User: The target is a leucine-rich repeat domain-containing protein from Leptospira noguchii.

Target sequence: MSFKKFSARNCMLKSIDKGIGKLTQCEILDLSNNEIEALPEEMIYMKSLKELRIQKNRITYFPEFLQDMTSLELIEVGENPIPKENWCKT

Starting binder: MEERIKRAKEALKKLKEYIKTNPDYEEINKYADELLEIIGDPAYKVNALLFLLDELEDEEQMEVLIEIFGPKIPGVEVEEDN

Predicted complex (target, then binder):
Amino acid sequence: MSFKKFSARNCMLKSIDKGIGKLTQCEILDLSNNEIEALPEEMIYMKSLKELRIQKNRITYFPEFLQDMTSLELIEVGENPIPKENWCKT
Amino acid sequence: MEERIKRAKEALKKLKEYIKTNPDYEEINKYADELLEIIGDPAYKVNALLFLLDELEDEEQMEVLIEIFGPKIPGVEVEEDN
Repeated sequence: MSFKKFSARNCMLKSIDKGIGKLTQCEILDLSNNEIEALPEEMIYMKSLKELRIQKNRITYFPEFLQDMTSLELIEVGENPIPKENWCKT
Repeated sequence: MEERIKRAKEALKKLKEYIKTNPDYEEINKYADELLEIIGDPAYKVNALLFLLDELEDEEQMEVLIEIFGPKIPGVEVEEDN
């Protein structure tokens, strides 16, 4: 059985282990309402990922590797300390 | 605090080896209960699961691990694709 959705909301996460990249069949990843400062580059292996919810965290820049994840249809990044000047790198 | 970390690492190592060699669902479930009781902290529980996944190559073993651990970690929800 493959997993469509993996959600870990309100878990006080500050970082995400690189093992998240093993969820290659995952279509929806919800890590909202945590304390995450950065996402692991290993997420590039999530070739089926369509929705990424990372709102309400502590991310200060939009991860550039997300540009290479062509399966993504929705990225929610609201309520993160991303300076407006850093949006140009997307 | 240092003893808890050491116990958690040993429990993770045992579970990883057991999953690779001769997985019995009931035994994996028992080891998961012990590990998550030792850890306590939801953030560490989530990352412990992800750490175990990183050590596996077999999709079926990873699915079993997620099916056992997911319901035991508050805040974690998983949905299967039928």

All structures and binding outcomes here are computed predictions, with no affinity measurements behind them.

What does E63K/V76S do to the binder in the first trial?

Expert: The pair is predicted to be harmful, so the start remains the working design. Glu63, in the binder's helix 4, lies against target Met1 and Phe3 and hydrogen-bonds to the backbone of Ser2; lysine only grazes that segment. Ser76 gives up the loop valine's contact with target Phe6, which binder Leu49 also loses. Either substitution could be responsible.

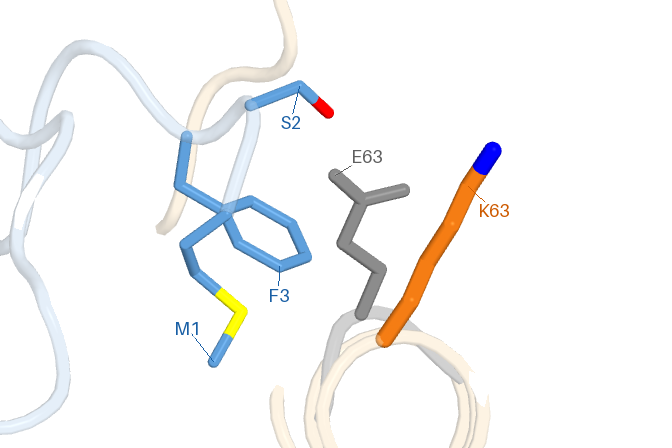
E63K near target Met1, Ser2 and Phe3, with the old side chain gray, the new one orange and target residues blue. Here and below, any dashes link polar atoms that lie close in one sampled model; a bond that most other predictions lack is treated as absent in the text.

User: What about D54N/E67K/D81E?

Expert: These are predicted to be harmless, though without benefit, and are not kept. Asn54, in helix 3, stays against target Lys18 and Gly19 but lacks the charge for aspartate's salt bridge to Lys18. Lys67 still meets target Phe3, and Glu81 keeps the backbone bond to target Ser2. The salt bridge seems dispensable here, perhaps because water competes for such charges.

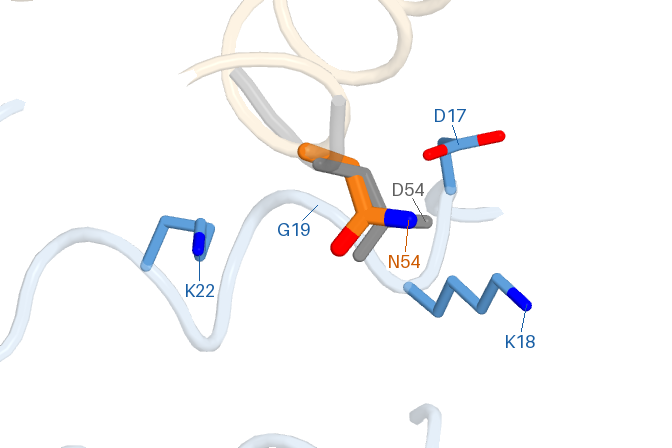
D54N with target Asp17, Lys18, Gly19 and Lys22.

User: How does L49A/L50I/E80A fare?

Expert: The modelled interface deteriorates. In helix 3, Ala49 is too short to reach target Phe6 as leucine does. Ile50 retains target Asp17, Gly19 and Ile20 and adds Phe6, while Ala80, on the binder's strand, trades target Phe3 for Met1. Poorer coverage of the two aromatic rings may be the cost, though no substitution is tested alone.

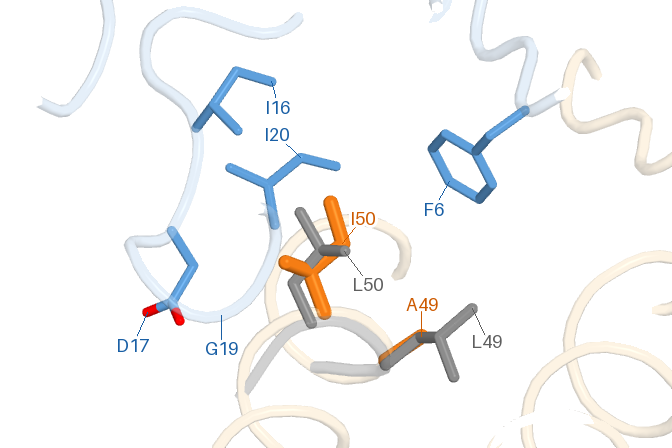
L50I and L49A with target Phe6, Ile16, Asp17, Gly19 and Ile20.

User: And E63Y/E79L?

Expert: The modelled interface is about unchanged, as is the working design. Tyr63 loses the hydrogen bond to target Ser2 but rests against Met1, Ser2 and Phe3. Leu79 loses glutamate's packing against target Lys5 yet keeps the backbone bonds to Lys4 and Lys5, a strand pairing that needs no particular side-chain atoms.

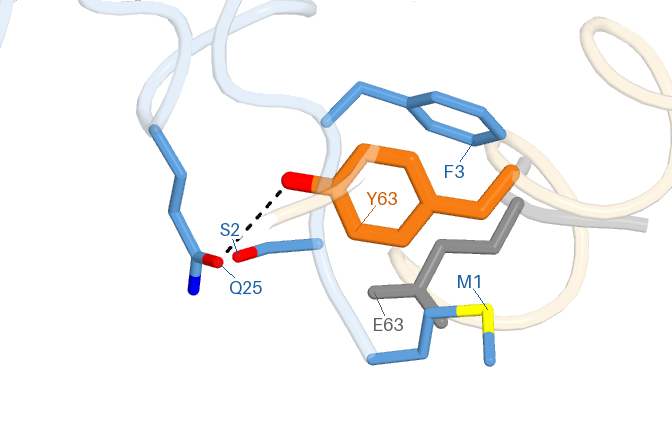
E63Y with target Met1, Ser2, Phe3 and Gln25.

User: What happens with Y18F/A43P/M62Y/D81E?

Expert: This set is predicted to be harmful. Binder Ala43, in helix 3, shares a backbone hydrogen bond with target Cys11. Proline, which has no amide hydrogen, loses it and sits against target Met12 and Leu13, making it a plausible culprit. Tyr62 still contacts target Lys22, but binder Leu56 loses its bond to that residue. Glu81 adds a bond to target Ser2, and binder position 18 makes no lasting contact either way.

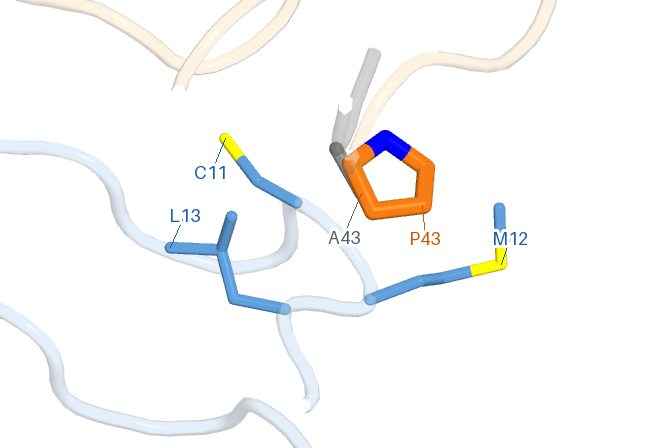
A43P with target Cys11, Met12 and Leu13.

User: What does F51A/M62I/D81S do?

Expert: The modelled interface improves, and this becomes the working design. Ala51, like phenylalanine, only brushes target Asp17, and Ile62 takes over methionine's contact with target Lys22. Ser81 loses the backbone bond to target Ser2, and binder Gly75 loses its bond to target Arg9. However, binder Leu53 and Ile66 now meet target Leu23, and binder Asp54 gains a backbone hydrogen bond with target Lys22. A closer fit around those two target residues may explain the gain.

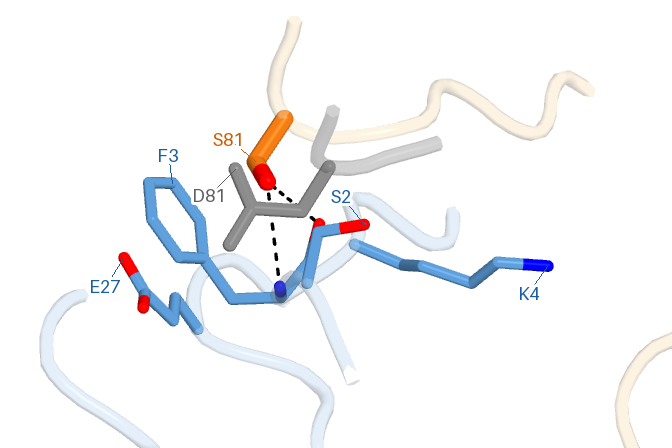
D81S with target Ser2, Phe3, Lys4 and Glu27.

User: From there, what about A43P/A51K/I62P/S81E?

Expert: The combination is predicted to be harmful, despite a new salt bridge from Lys51 to target Asp17. Pro43 again forfeits the bond to target Cys11. Pro62, a residue that tends to disturb helices, shifts from target Lys22 to Leu23, and binder Glu57 loses its salt bridge to Lys22. Glu81 regains the backbone bond to target Ser2 but brings negative charge near target Glu27. Any of these liabilities could contribute.

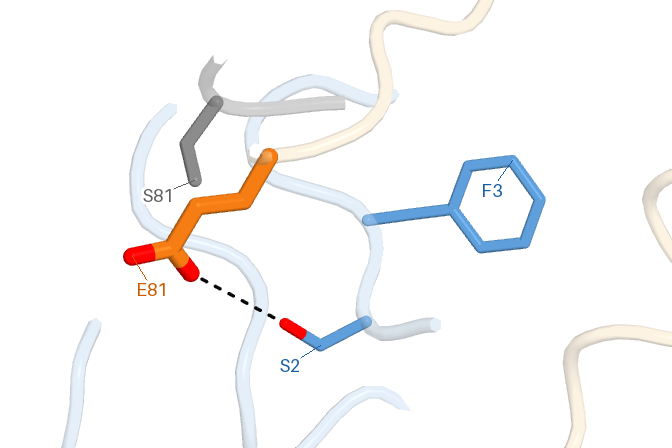
S81E with target Ser2 and Phe3.

User: How about E63D/E80K?

Expert: The pair is predicted to be harmless, and the working design stays as it is. Both glutamates only skim the target's N-terminal segment in this design. Asp63 settles against target Ser2 and Phe3, and Lys80 against Phe3, but these additions bring no clear gain.

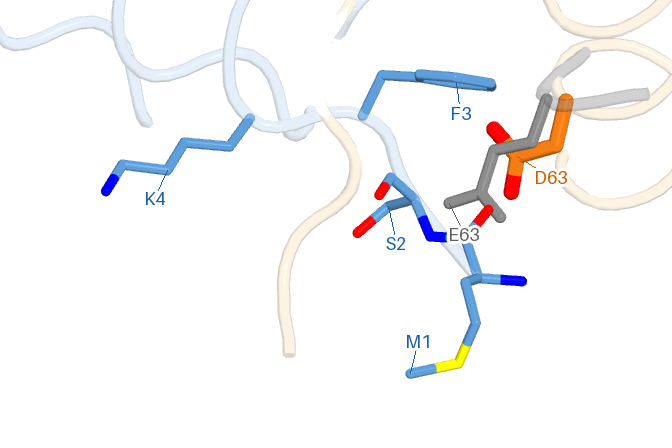
E63D with target Met1, Ser2, Phe3 and Lys4.

User: And N47E/D54N/E63D/E77R?

Expert: Here the modelled interface deteriorates. Binder Asn47, in helix 3, hydrogen-bonds to the backbone of target Ser15 and Asp17. Glutamate still bonds to both residues, but puts a negative charge beside Asp17. Asn54 loses the salt bridge to target Lys18 and the bond to Lys22, Asp63 meets target Phe3, and Arg77 keeps its backbone pairing with target Ser7. Since D54N and E63D were each tolerated in other combinations, repulsion at position 47 is a reasonable suspect.

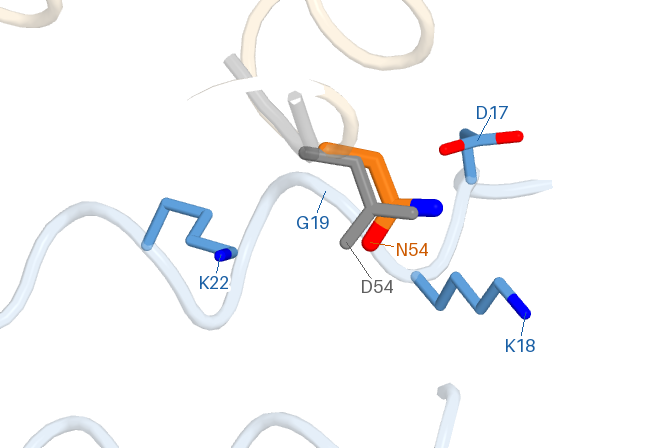
D54N with target Asp17, Lys18, Gly19 and Lys22.

User: What comes of P42V/L50W/D54Y/V78I?

Expert: The modelled interface holds about level, so none is carried forward. Trp50 keeps leucine's partners and also reaches target Phe6, Leu13, Ile16 and Leu31. Ile78 adds target Phe3 to Phe6, and Val42 moves from target Met12 to Cys11. Tyr54 stays against target Lys18 and Gly19 but loses aspartate's polar bonds. There appears to be room for a large ring at position 50, though the wider hydrophobic contact yields no net benefit in this combination.

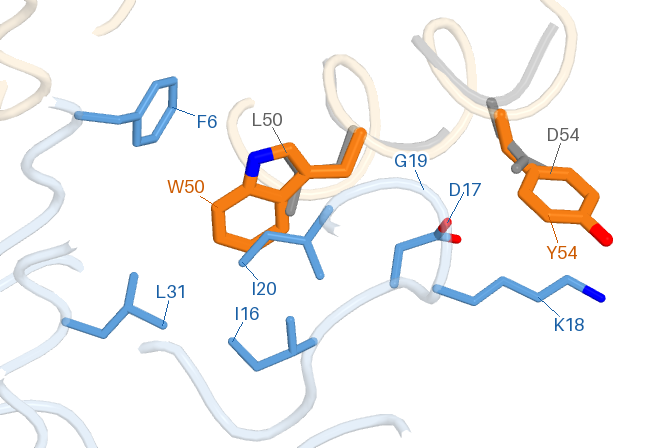
L50W and D54Y with target Phe6, Ile16, Asp17, Lys18, Gly19, Ile20 and Leu31.

User: What about V46L/I66H?

Expert: This is predicted to be very harmful. Binder Val46, in helix 3, nestles among target Ala8, Cys11 and Leu13. The longer leucine keeps Leu13 but exchanges the others for Phe6. In helix 4, the more polar His66 leaves target Leu23 for Phe3. Binder Leu53 also loses Leu23, and binder Asp54 its bond to target Lys22. Both hydrophobic sites seem to fit less well, though their effects cannot be separated.

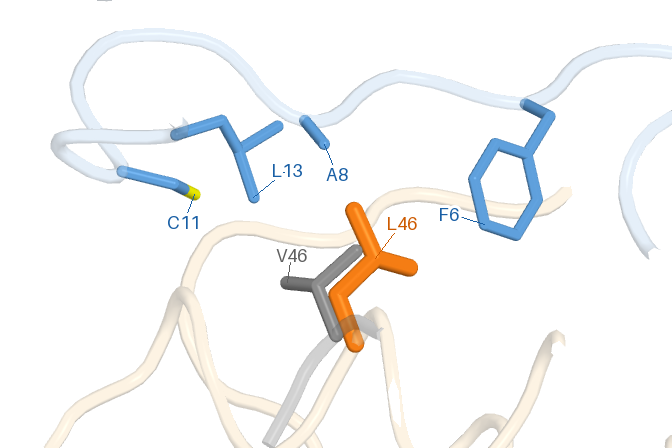
V46L with target Phe6, Ala8, Cys11 and Leu13.

User: And V46Y/E63R/E79D/S81N?

Expert: The modelled interface deteriorates sharply. Tyr46 contacts target Phe6, Ala8 and Leu13 but not Cys11. Nearby, binder Ala43 loses its bond to Cys11 and binder Pro42 leaves target Met12. Asp79 loses its backbone pairing with target Lys5, while Arg63 and Asn81 scarcely reach the target. Both larger residues at position 46 accompany big predicted losses, suggesting a space sized for valine.

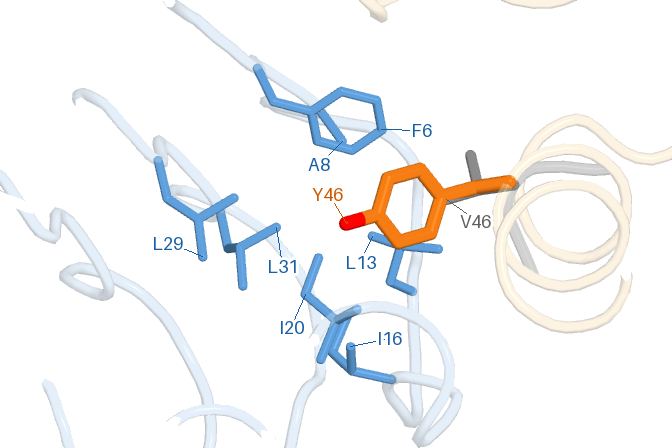
V46Y with target Phe6, Ala8, Leu13, Ile16, Ile20, Leu29 and Leu31.

User: How does E2S/E59Q/V64L/E67A turn out?

Expert: It is predicted to be helpful and becomes the working design. Gln59, in helix 4, hydrogen-bonds to target Thr24 just as glutamate does. Binder positions 2 and 64 have no lasting target contact, Ala67 only grazes target Phe3, and binder Leu53 loses its contact with target Leu23. The contacts do not explain the gain.

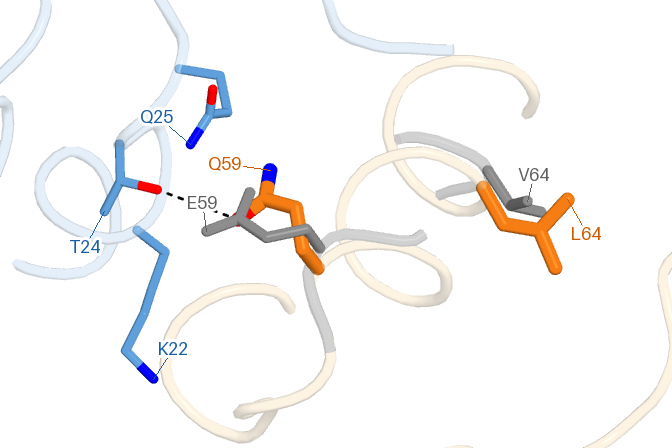
E59Q and V64L with target Lys22, Thr24 and Gln25.

User: What does I5E/P42T do?

Expert: The modelled interface improves, and both substitutions join the working design. Thr42 rests against target Cys11, which proline only brushes at this stage, although binder Val46 loses target Ala8. Binder position 5, in helix 1, makes no lasting contact before or after. The closer approach to Cys11 may help, but Val42 made that contact without a net gain, so the cause is uncertain.

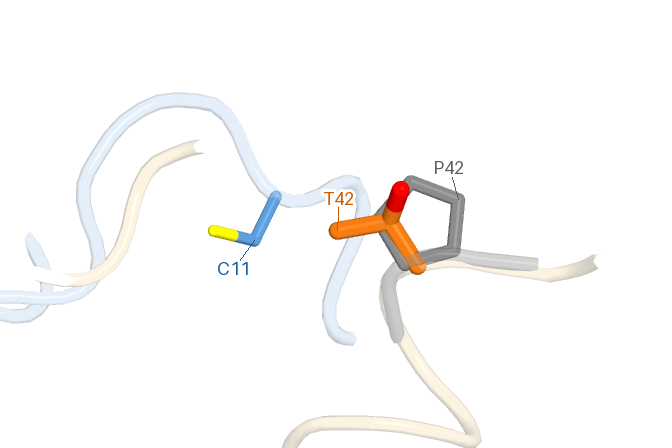
P42T with target Cys11.

User: And I66R/E79L?

Expert: The pair is predicted to be harmful. Arg66 keeps isoleucine's contacts with target Phe3 and Leu23 and adds hydrogen bonds to the backbone of Phe3 and Lys5. However, Leu79 loses the pairing with target Lys4 and Lys5, binder Val76 and Val78 leave target Phe6, and binder Glu80 leaves Phe3. Leu79 preserved that pairing earlier, so arginine may be displacing the binder's strand by competing for the same target backbone.

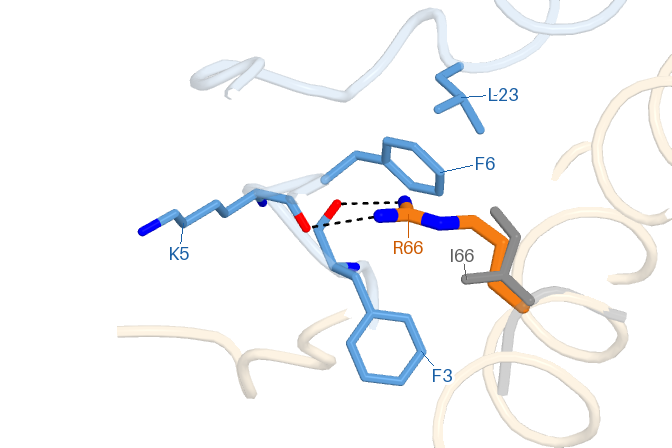
I66R with target Phe3, Lys5, Phe6 and Leu23.

User: What about L53N/E57V?

Expert: The modelled interface deteriorates greatly. Val57, in the loop after helix 3, cannot form glutamate's salt bridge to target Lys22. Asn53 contacts Lys22, whereas leucine lies loosely by target Gly19, Lys22 and Leu23. The lost charge pair may matter, as may a polar group beside Leu23, but this trial cannot distinguish them.

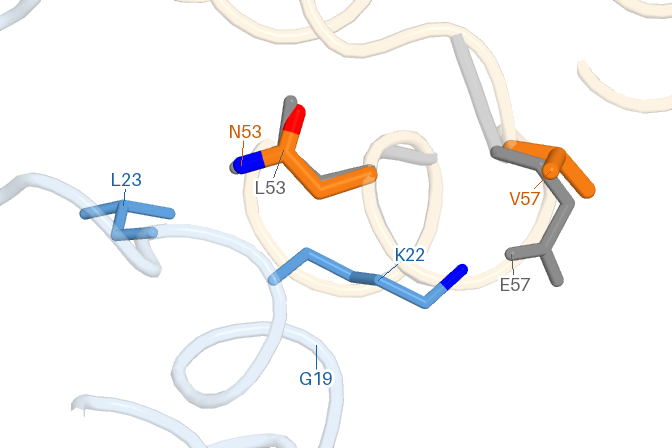
L53N and E57V with target Gly19, Lys22 and Leu23.

User: How does Y31M/E63N fare?

Expert: This is predicted to be helpful, and it is adopted as the working design. Asn63 keeps glutamate's contacts with target Ser2 and Phe3, reaches Met1, and hydrogen-bonds to the Met1 backbone and to Gln25. Its amide can both donate and accept hydrogen bonds, which probably suits this spot. Binder Glu79 gains contact with target Lys4, while binder Ala51 and Ser81 lose bonds to target Asp17 and Ser2, respectively. Met31, in helix 2, makes no lasting contact but could contribute indirectly.

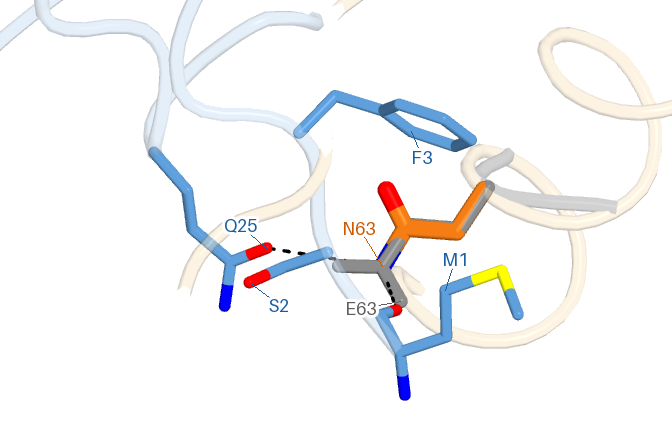
E63N with target Met1, Ser2, Phe3 and Gln25.

User: And Q59E/N63E/S81D?

Expert: Restoring these acidic residues is predicted to be harmful, so the working design stands. Glu59 keeps glutamine's contacts with target Thr24 and Gln25, but Glu63 loses the bonds to target Met1 and Gln25. Asp81 retains the backbone pairing with target Ser2, loses serine's other bonds to Ser2 and Lys4, and sits near the like-charged target Glu27. Neutral polar side chains appear to suit positions 63 and 81 better.

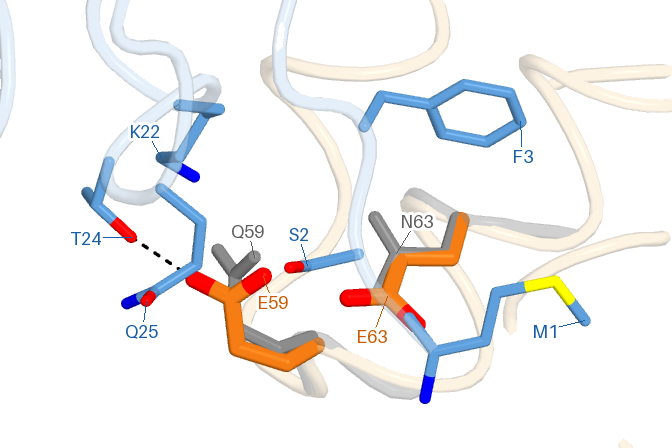
N63E and Q59E with target Met1, Ser2, Phe3, Lys22, Thr24 and Gln25.

User: Which design is best overall?

Expert: The working design reached with Y31M/E63N is predicted to be far better than the start, and its interface is modelled with confidence. It carries E2S/I5E/Y31M/P42T/F51A/E59Q/M62I/E63N/V64L/E67A/D81S.

Final binder: MSEREKRAKEALKKLKEYIKTNPDYEEINKMADELLEIIGDTAYKVNALLALLDELEDQEQINLLIAIFGPKIPGVEVEESN

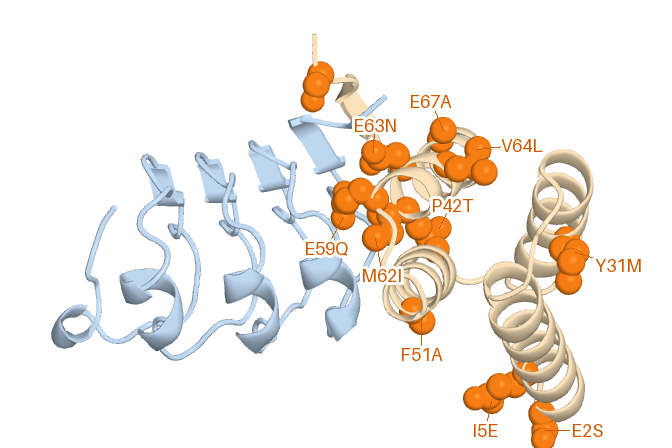
The final complex, with the target pale blue, the binder pale orange and side chains that differ from the start as orange spheres.

User: What does this target want from a binder?

Expert: The predictions favor a hydrophobic center framed by hydrogen bonds, though every trial changes several residues, so individual roles are inferred. In binder helix 3, that means a compact Val46 against target Ala8, Cys11 and Leu13, Leu49 on target Phe6, and a hydrophobic residue at 50 by target Ile20. Binder Ile66 covers target Phe3 and Leu23, with Leu53 near the latter, and binder Val76 and Val78 cover Phe6.

Around these, the predictions favor backbone pairing of binder residues 77 to 81 with target Ser2 to Ser7, and of binder Ala43 with target Cys11. They also favor an acidic binder residue at 57 for target Lys22, and neutral polar ones at 47, 63 and 81. Binder position 54 is more forgiving.

The binder changes to avoid are larger side chains at 46, proline at 43, histidine or arginine at 66, and added negative charge near target Asp17 or Glu27. Extra contacts appear to be worth little when they disturb the strand pairing or the hydrophobic fit.